Redesigning a minibinder for a Rhizobium DUF982 protein

A leucine with lysine, arginine and glutamate for neighbours sits on the helical face of our target, a DUF982 domain-containing protein from Rhizobium. A 71-residue minibinder lays two helices across this face. Every structure and binding effect described here is a computational prediction, not a measurement.

Target sequence: MTTQWWDKTLMLETRQAGRAVAINSAERAADFLLNEWPAENTGEAYEDAKRAVLAAHEGRITAEEVREAIIKAAREDGVFVYGR

Starting binder: NYEEELKRIRRNFKDLIRFASYAVEEIIRKAEEMSGEELRKMIESYSSLILSALSKLLKRLERVIEKMEQQ

Backbone model:
Amino acid sequence: MTTQWWDKTLMLETRQAGRAVAINSAERAADFLLNEWPAENTGEAYEDAKRAVLAAHEGRITAEEVREAIIKAAREDGVFVYGR
Amino acid sequence: NYEEELKRIRRNFKDLIRFASYAVEEIIRKAEEMSGEELRKMIESYSSLILSALSKLLKRLERVIEKMEQQ
Repeated sequence: MTTQWWDKTLMLETRQAGRAVAINSAERAADFLLNEWPAENTGEAYEDAKRAVLAAHEGRITAEEVREAIIKAAREDGVFVYGR
Repeated sequence: NYEEELKRIRRNFKDLIRFASYAVEEIIRKAEEMSGEELRKMIESYSSLILSALSKLLKRLERVIEKMEQQ
């Protein structure tokens, strides 16, 4: 099973103000969620996004579904998403 | 200041531990449904994600320790 290449790059706020990161794979998504997520307080959608990345990595869900899970987590945690 | 960065690193380790627990839960759930080769690939894949994140966090911690030793 392989990670599907994303049709549209997800652009998210980083810990550095005024800088955005491009996320276009499940591996990059995992790294961002685990090492670079800018929110100080995270909720259940963030936990769900971590689970979604694992599901996508094994091919169980699509890249689009992971992208949506991360957007939901960003919305809940107050992380800005560019290009809405 | 080093205290804020250390607190962030501590939090990221806690998140990584939870991520690893989700991975273990998924492996256990799927173990009865998968061939040995499929299971081996899943474990290798999840381990790769976890070890990469762990290596990055350790490098961040080492940089903080290095800066503290230079004061």

That leucine is target Leu54. All mutations are in the binder, and each variant is made from and compared with the working design, the best so far.

1. Is the Ala23Ser, Lys30Tyr, Lys56Asp variant worse at binding? Result: No, it is predicted to be about equivalent, and is not kept. Binder Ser23 still touches target Leu54, Tyr30 rests against target Arg60, and Asp56 turns a salt bridge with target Asp31 into a like-charge pairing. Gains and losses may cancel.

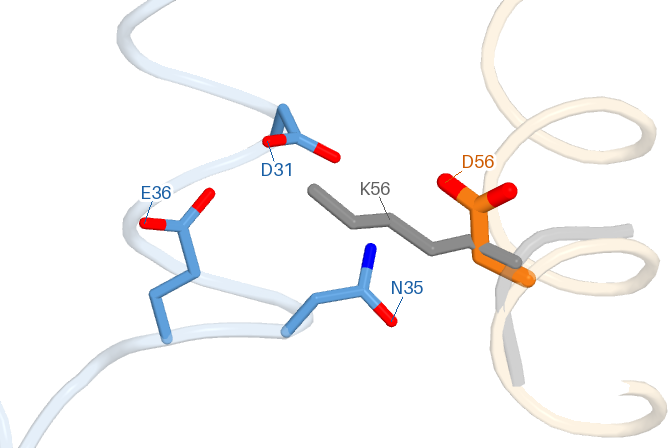
Lys56Asp near target Asp31, Asn35 and Glu36, with the old side chain gray, the new one orange and target residues blue. Throughout, dashed lines are the polar contacts of just the one model drawn; the text goes by what most predictions agree on, which may be fewer bonds.

2. Do Phe19Ile, Leu49Ile and Lys56Glu compromise binding? Result: Yes, predicted binding suffers badly. Binder Phe19 had nestled among target Leu34, Lys50 and Leu54, and binder Leu49 against target Glu27 and His57. The variant has no reliable placement, so blaming the lost aromatic ring is only an inference.

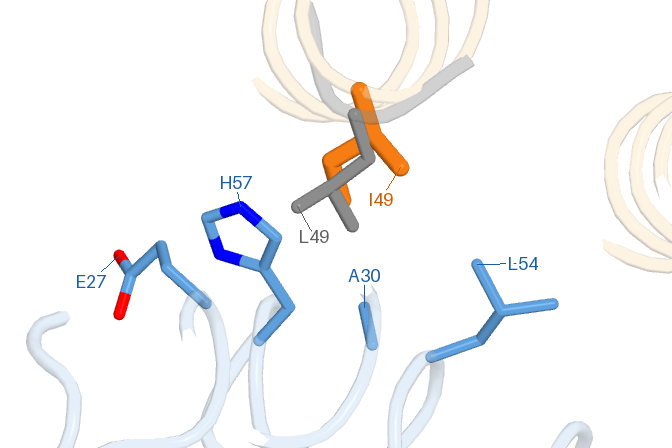
Leu49Ile, overlaid on the earlier pose, near target Glu27, Ala30 and His57.

3. What do Asn12Phe, Leu16Lys and Leu49Gly do to complex formation? Result: It is predicted to be strongly disfavoured. No convincing complex emerges. Phenylalanine cannot make binder Asn12's hydrogen bond to the target Leu34 backbone, lysine brings charge near that leucine, and glycine removes packing and may weaken the second helix.

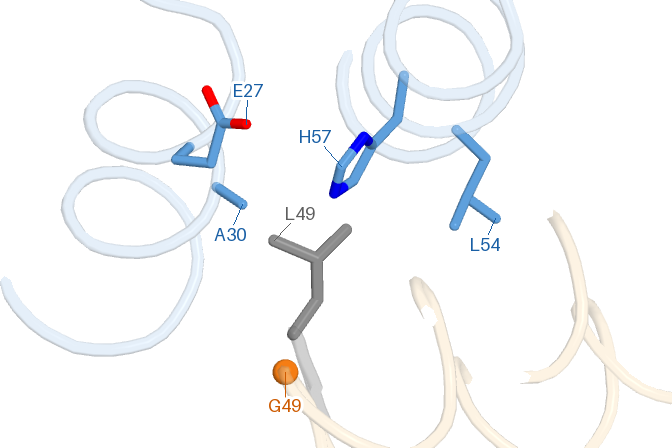
Leu49Gly, overlaid on the earlier pose, near target Glu27, Ala30 and His57.

4. Could Glu26Gln, Tyr46Gln and Arg60Met give a tighter hold? Result: No, the modelled hold is far looser. Binder Glu26 had paired with target Arg60, binder Tyr46 had contacted target Leu54 and Glu58, and binder Arg60 had hydrogen-bonded to the target Asn35 backbone. The new arrangement is uncertain, and any of these could matter.

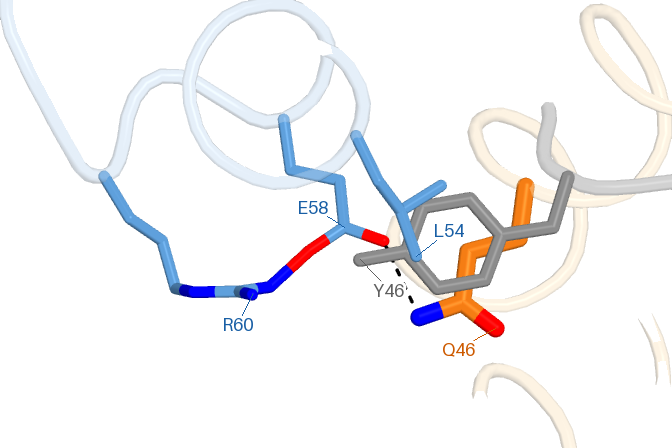
Tyr46Gln beside target Leu54, Glu58 and Arg60.

5. Is binding preserved, improved or reduced after Phe19Ala, Tyr22Gln and Tyr46Val? Result: Sharply reduced, in the prediction. The original rings covered target Leu34, Leu54 and the stretch of Glu47, Lys50 and Arg51. Smaller side chains probably leave that surface bare, though the variant cannot be placed with confidence.

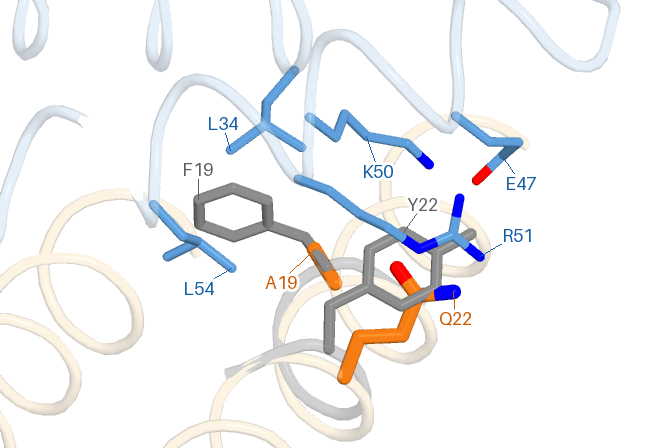
Tyr22Gln and Phe19Ala, overlaid on the earlier pose, with target Leu34, Glu47, Lys50, Arg51 and Leu54.

6. Do Asp15Ser and Met34Lys make the association less stable? Result: No, it is predicted to be more stable, and this becomes the working design. Binder Asp15 formed a salt bridge with target Lys50 but sat near the negative target Glu47. Neutral Ser15 hydrogen-bonds to target Tyr46 and Lys50 without that conflict. In the binder's loop, Lys34 pairs with target Glu58, where methionine had no lasting contact. Either mutation could supply the gain.

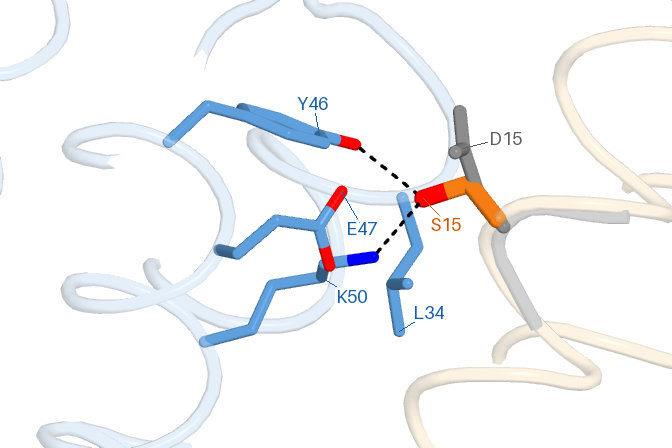
Asp15Ser among target Tyr46, Glu47 and Lys50.

7. Is the Tyr22Ile, Glu26Lys, Leu57Arg variant a worse binder? Result: Yes, it is predicted to be far worse, with no dependable pose. Isoleucine cannot reproduce binder Tyr22's hydrogen bond to target Glu47, Lys26 would face the positive target Arg60, and Arg57 adds bulk near target Asn35.

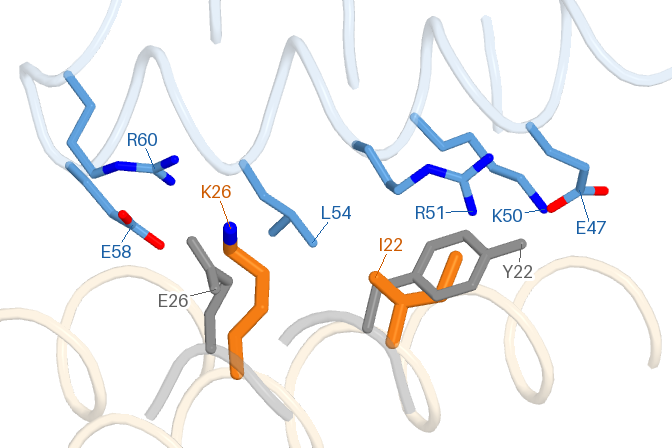
Tyr22Ile and Glu26Lys with target Glu47, Arg51, Glu58 and Arg60.

8. Do Phe19Ala and Glu26Asp compromise binding? Result: Yes, computed binding is severely compromised. The pose is unresolved, but alanine probably cannot fill the space between target Leu34, Lys50 and Leu54. The shorter aspartate may also struggle to reach target Arg60.

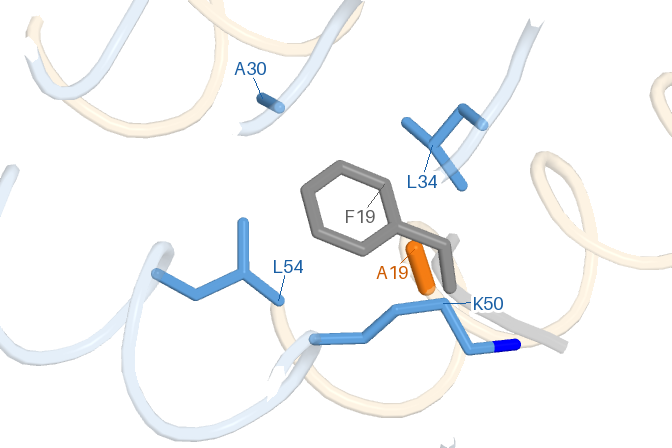
Phe19Ala facing target Leu34, Lys50 and Leu54.

9. How do Lys30Val, Ser45Ile and Ala53Ser affect complex formation? Result: It is predicted to be favoured, and all three join the working design. Binder Val30 removes a positive charge near target Arg60, while Ile45 trades a hydrogen bond to target His57 for nonpolar packing. Binder Ser53 stays against target Leu34 and adds a hydrogen bond to target Asn35. Together these seem to outweigh contacts lost by binder Asn12, Leu49 and Leu57.

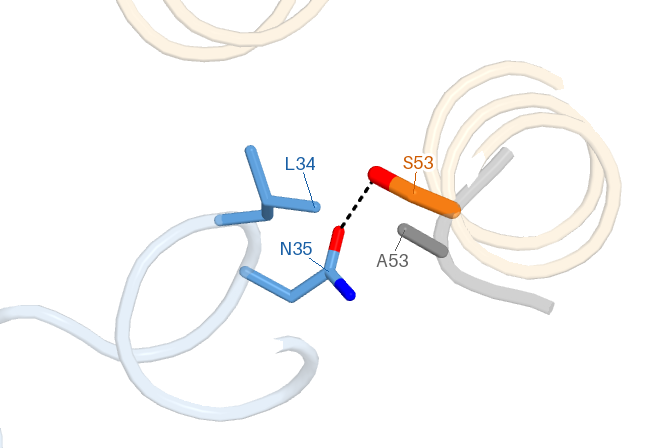
Ala53Ser beside target Leu34 and Asn35.

10. Could Ser15Asn and Tyr22Glu tighten the hold? Result: No, a much looser hold is expected. Binder Asn15 still hydrogen-bonds to target Tyr46 and Lys50. Binder Glu22 touches only target Arg51, giving up the tyrosine's contacts with target Glu47 and Lys50, which makes it the likelier cause.

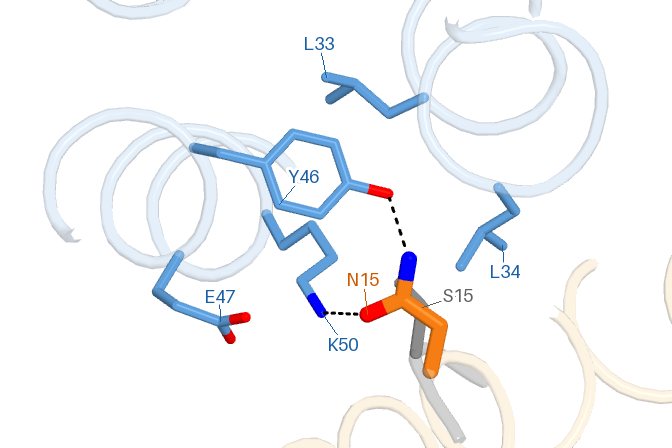
Ser15Asn among target Tyr46, Glu47 and Lys50.

11. Is binding preserved, improved or reduced following Arg11Asn, Phe19Glu and Ala23Val? Result: Predicted binding is greatly reduced. No trustworthy structure results. Binder Glu19 would put a charge between target Leu34 and Leu54, and Val23 might crowd the latter.

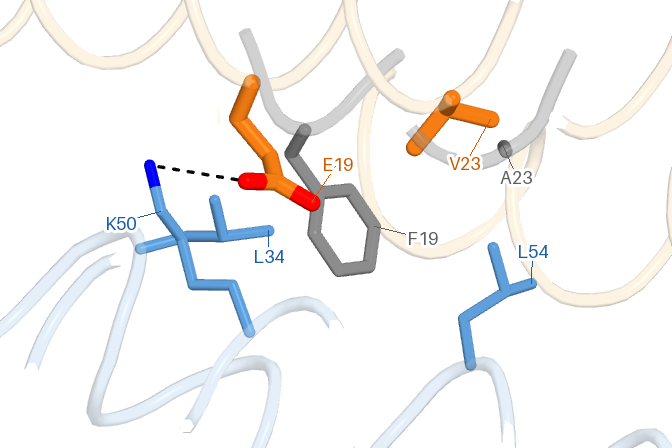
Phe19Glu and Ala23Val with target Leu34, Lys50 and Leu54.

12. Do Ser15Arg, Ser53Ala and Arg60Tyr destabilize the association? Result: No, computed stability is about the same, and the working design stands. Binder Arg15 lies along target Tyr46 and reaches the backbone of target Ala39 and Glu40. Binder Ala53 bonds to target Asn35 through its own backbone, and Tyr60 removes a like charge near target Arg15. These changes may offset the lost serine hydroxyls.

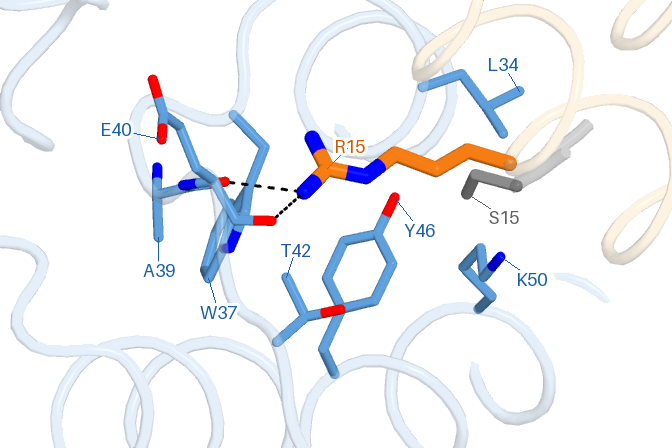
Ser15Arg with target Ala39, Glu40, Tyr46 and Lys50.

13. Does the Arg11Met, Leu16Phe, Arg18Phe variant bind worse? Result: Yes, far worse by prediction, and its position is unclear. Phenylalanine cannot replace binder Arg18's salt bridge with target Glu47, and binder Phe16 may fit target Leu34 less well than leucine does.

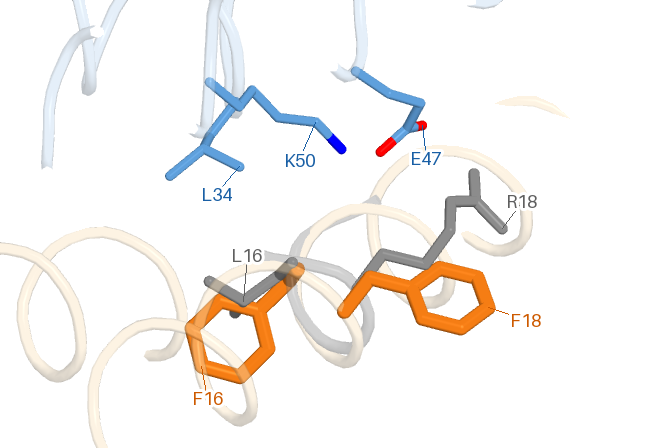
Arg18Phe and Leu16Phe near target Leu34, Glu47 and Lys50.

14. Is binding compromised by Asn12Gln, Ser15Gly and Leu49Glu? Result: Yes, heavily, in the model. The binder adopts a different pose, with Gln12 at target Glu13 and Tyr82, and Glu49 paired with target Lys8. Losing binder Ser15's hydroxyl and Leu49's packing against target Glu27 and Ala30 may undermine the original fit.

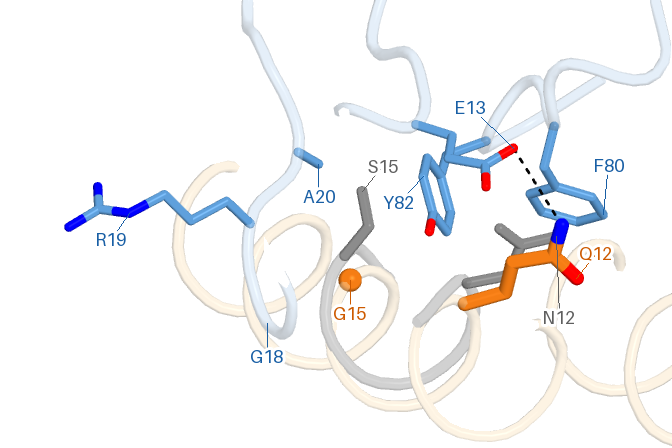
Ser15Gly and Asn12Gln, with the old binder overlaid on the new pose, near target Glu13, Arg19 and Tyr82.

15. What happens to complex formation with Ser15Asp, Leu16Gln and Ala23Ser? Result: It is predicted to be strongly disfavoured. Binder Asp15 regains its salt bridge with target Lys50, but again sits near target Glu47. Binder Gln16 hydrogen-bonds to target Asn35 while placing a polar group against target Leu34. These mismatches, and contacts lost at target Glu58, plausibly outweigh the new bonds.

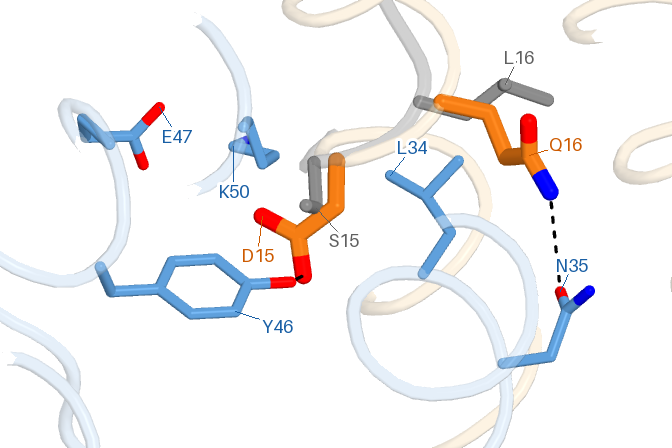
Ser15Asp and Leu16Gln with target Leu34, Asn35, Glu47 and Lys50.

16. Could Leu16Ile, Ala23Glu and Lys56Pro give a firmer grip? Result: No, the predicted grip is far weaker. Binder Ile16 and Glu23 still meet target Leu34 and Leu54 respectively, but Pro56 loses the salt bridge to target Asp31. Variant 1 tolerated that loss, so proline in a helix or charge against a leucine seems the better explanation.

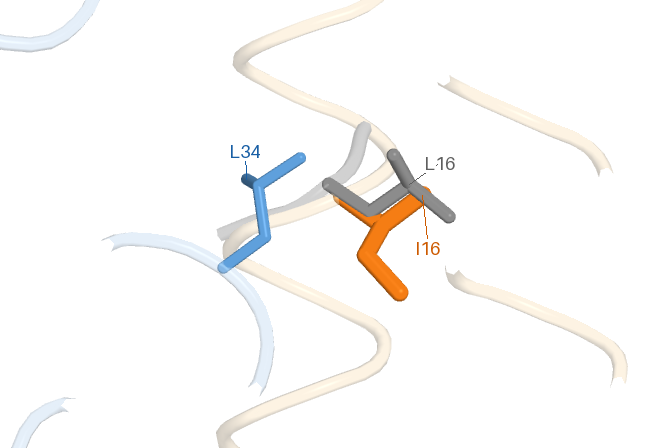
Leu16Ile beside target Leu34.

17. Is binding preserved, improved or reduced with Glu5Gln, Arg11Tyr and Tyr22Val? Result: Much reduced, as computed, with no settled pose. Binder Glu5 and Arg11 only grazed the target, so suspicion falls on losing Tyr22's broad contact with target Glu47, Lys50 and Arg51.

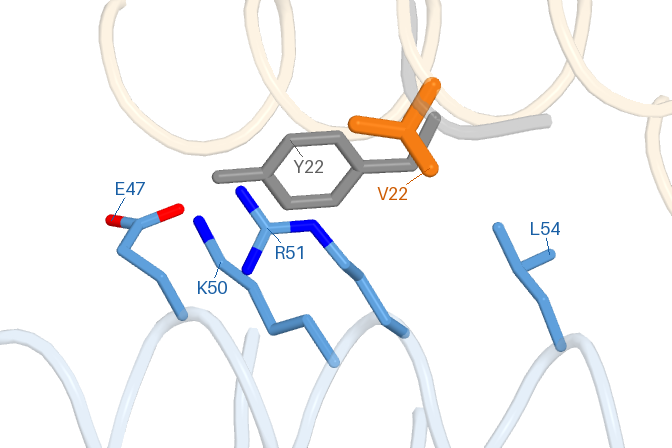
Tyr22Val facing target Glu47, Lys50 and Arg51.

18. Do Leu16Phe and Leu57Met make the association less stable? Result: Yes, it is predicted to be less stable. Despite its size, binder Phe16 only brushes target Leu34, where leucine fitted closely. Binder Met57 remains marginal at target Asn35, and binder Lys34 and Met42 lose contacts with target Glu58, suggesting poorer seating.

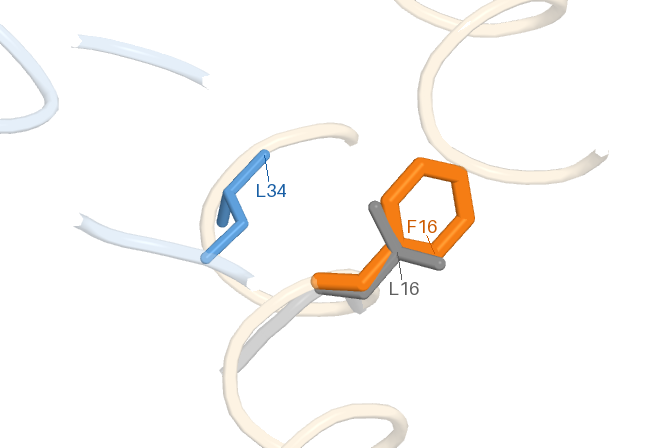
Leu16Phe beside target Leu34.

19. Is the Arg8Phe, Met42Leu, Leu57Asn variant worse at binding? Result: No, it is predicted to be better, and becomes the working design. Binder Phe8 replaces a like charge near target Arg15 with a ring lying against that arginine and target Glu36. Binder Leu42 contacts target His57 as well as Glu58, and binder Asn57 hydrogen-bonds to target Asn35. Nearby, binder Glu5 gains a salt bridge with target Arg15, and binder Arg11 bonds to the backbone of target Trp37 and Ala39. No single mutation can claim the gain.

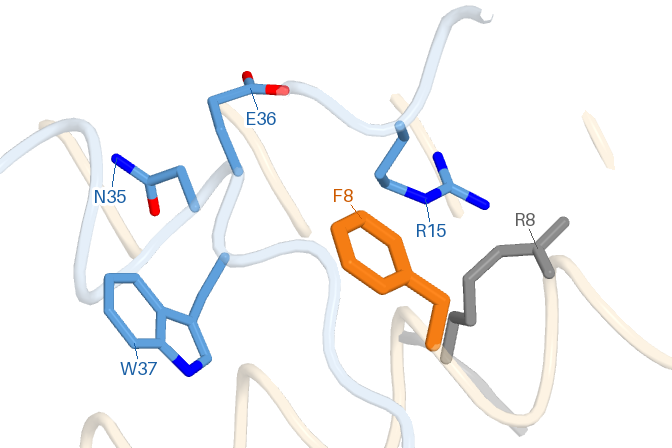
Arg8Phe with target Arg15, Asn35, Glu36 and Trp37.

Variant 19 is the best design overall, predicted to bind far better than the start. It carries Arg8Phe, Asp15Ser, Lys30Val, Met34Lys, Met42Leu, Ser45Ile, Ala53Ser and Leu57Asn.

Final binder: NYEEELKFIRRNFKSLIRFASYAVEEIIRVAEEKSGEELRKLIEIYSSLILSSLSKNLKRLERVIEKMEQQ

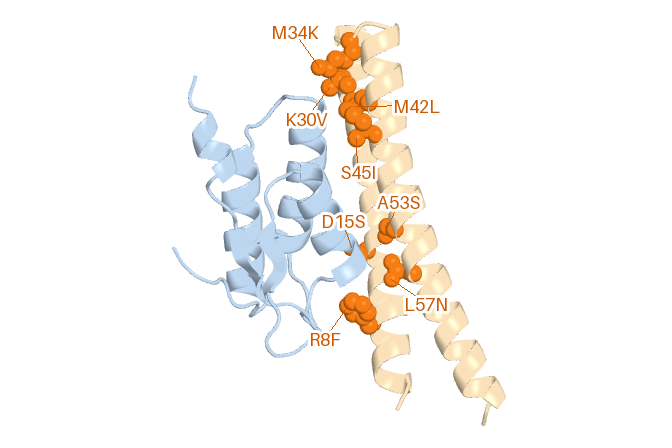
The final complex, with the target pale blue, the binder pale orange and side chains that differ from the start as orange spheres.

So what does this target want? Because mutations came in groups, each preference is an inference. The predictions favour a nonpolar and aromatic centre: binder Leu16, Phe19 and Tyr46 over target Leu34 and Leu54, a small residue at binder position 23, and binder Tyr22 across target Glu47, Lys50 and Arg51. Every variant replacing Phe19 or Tyr22 is predicted to bind far worse.

Around that centre, they favour a non-acidic hydrogen-bond donor at binder position 15, small polar groups at 53 and 57 for target Asn35, and nonpolar side chains at binder positions 8, 30, 42 and 45. Binder Arg18, Glu26 and Lys34 complement the charges of target Glu47, Arg60 and Glu58 respectively. The predictions argue against shrinking the central rings, putting charge against the target's leucines, enlarging binder Leu16, and introducing glycine or proline into the contacting helices.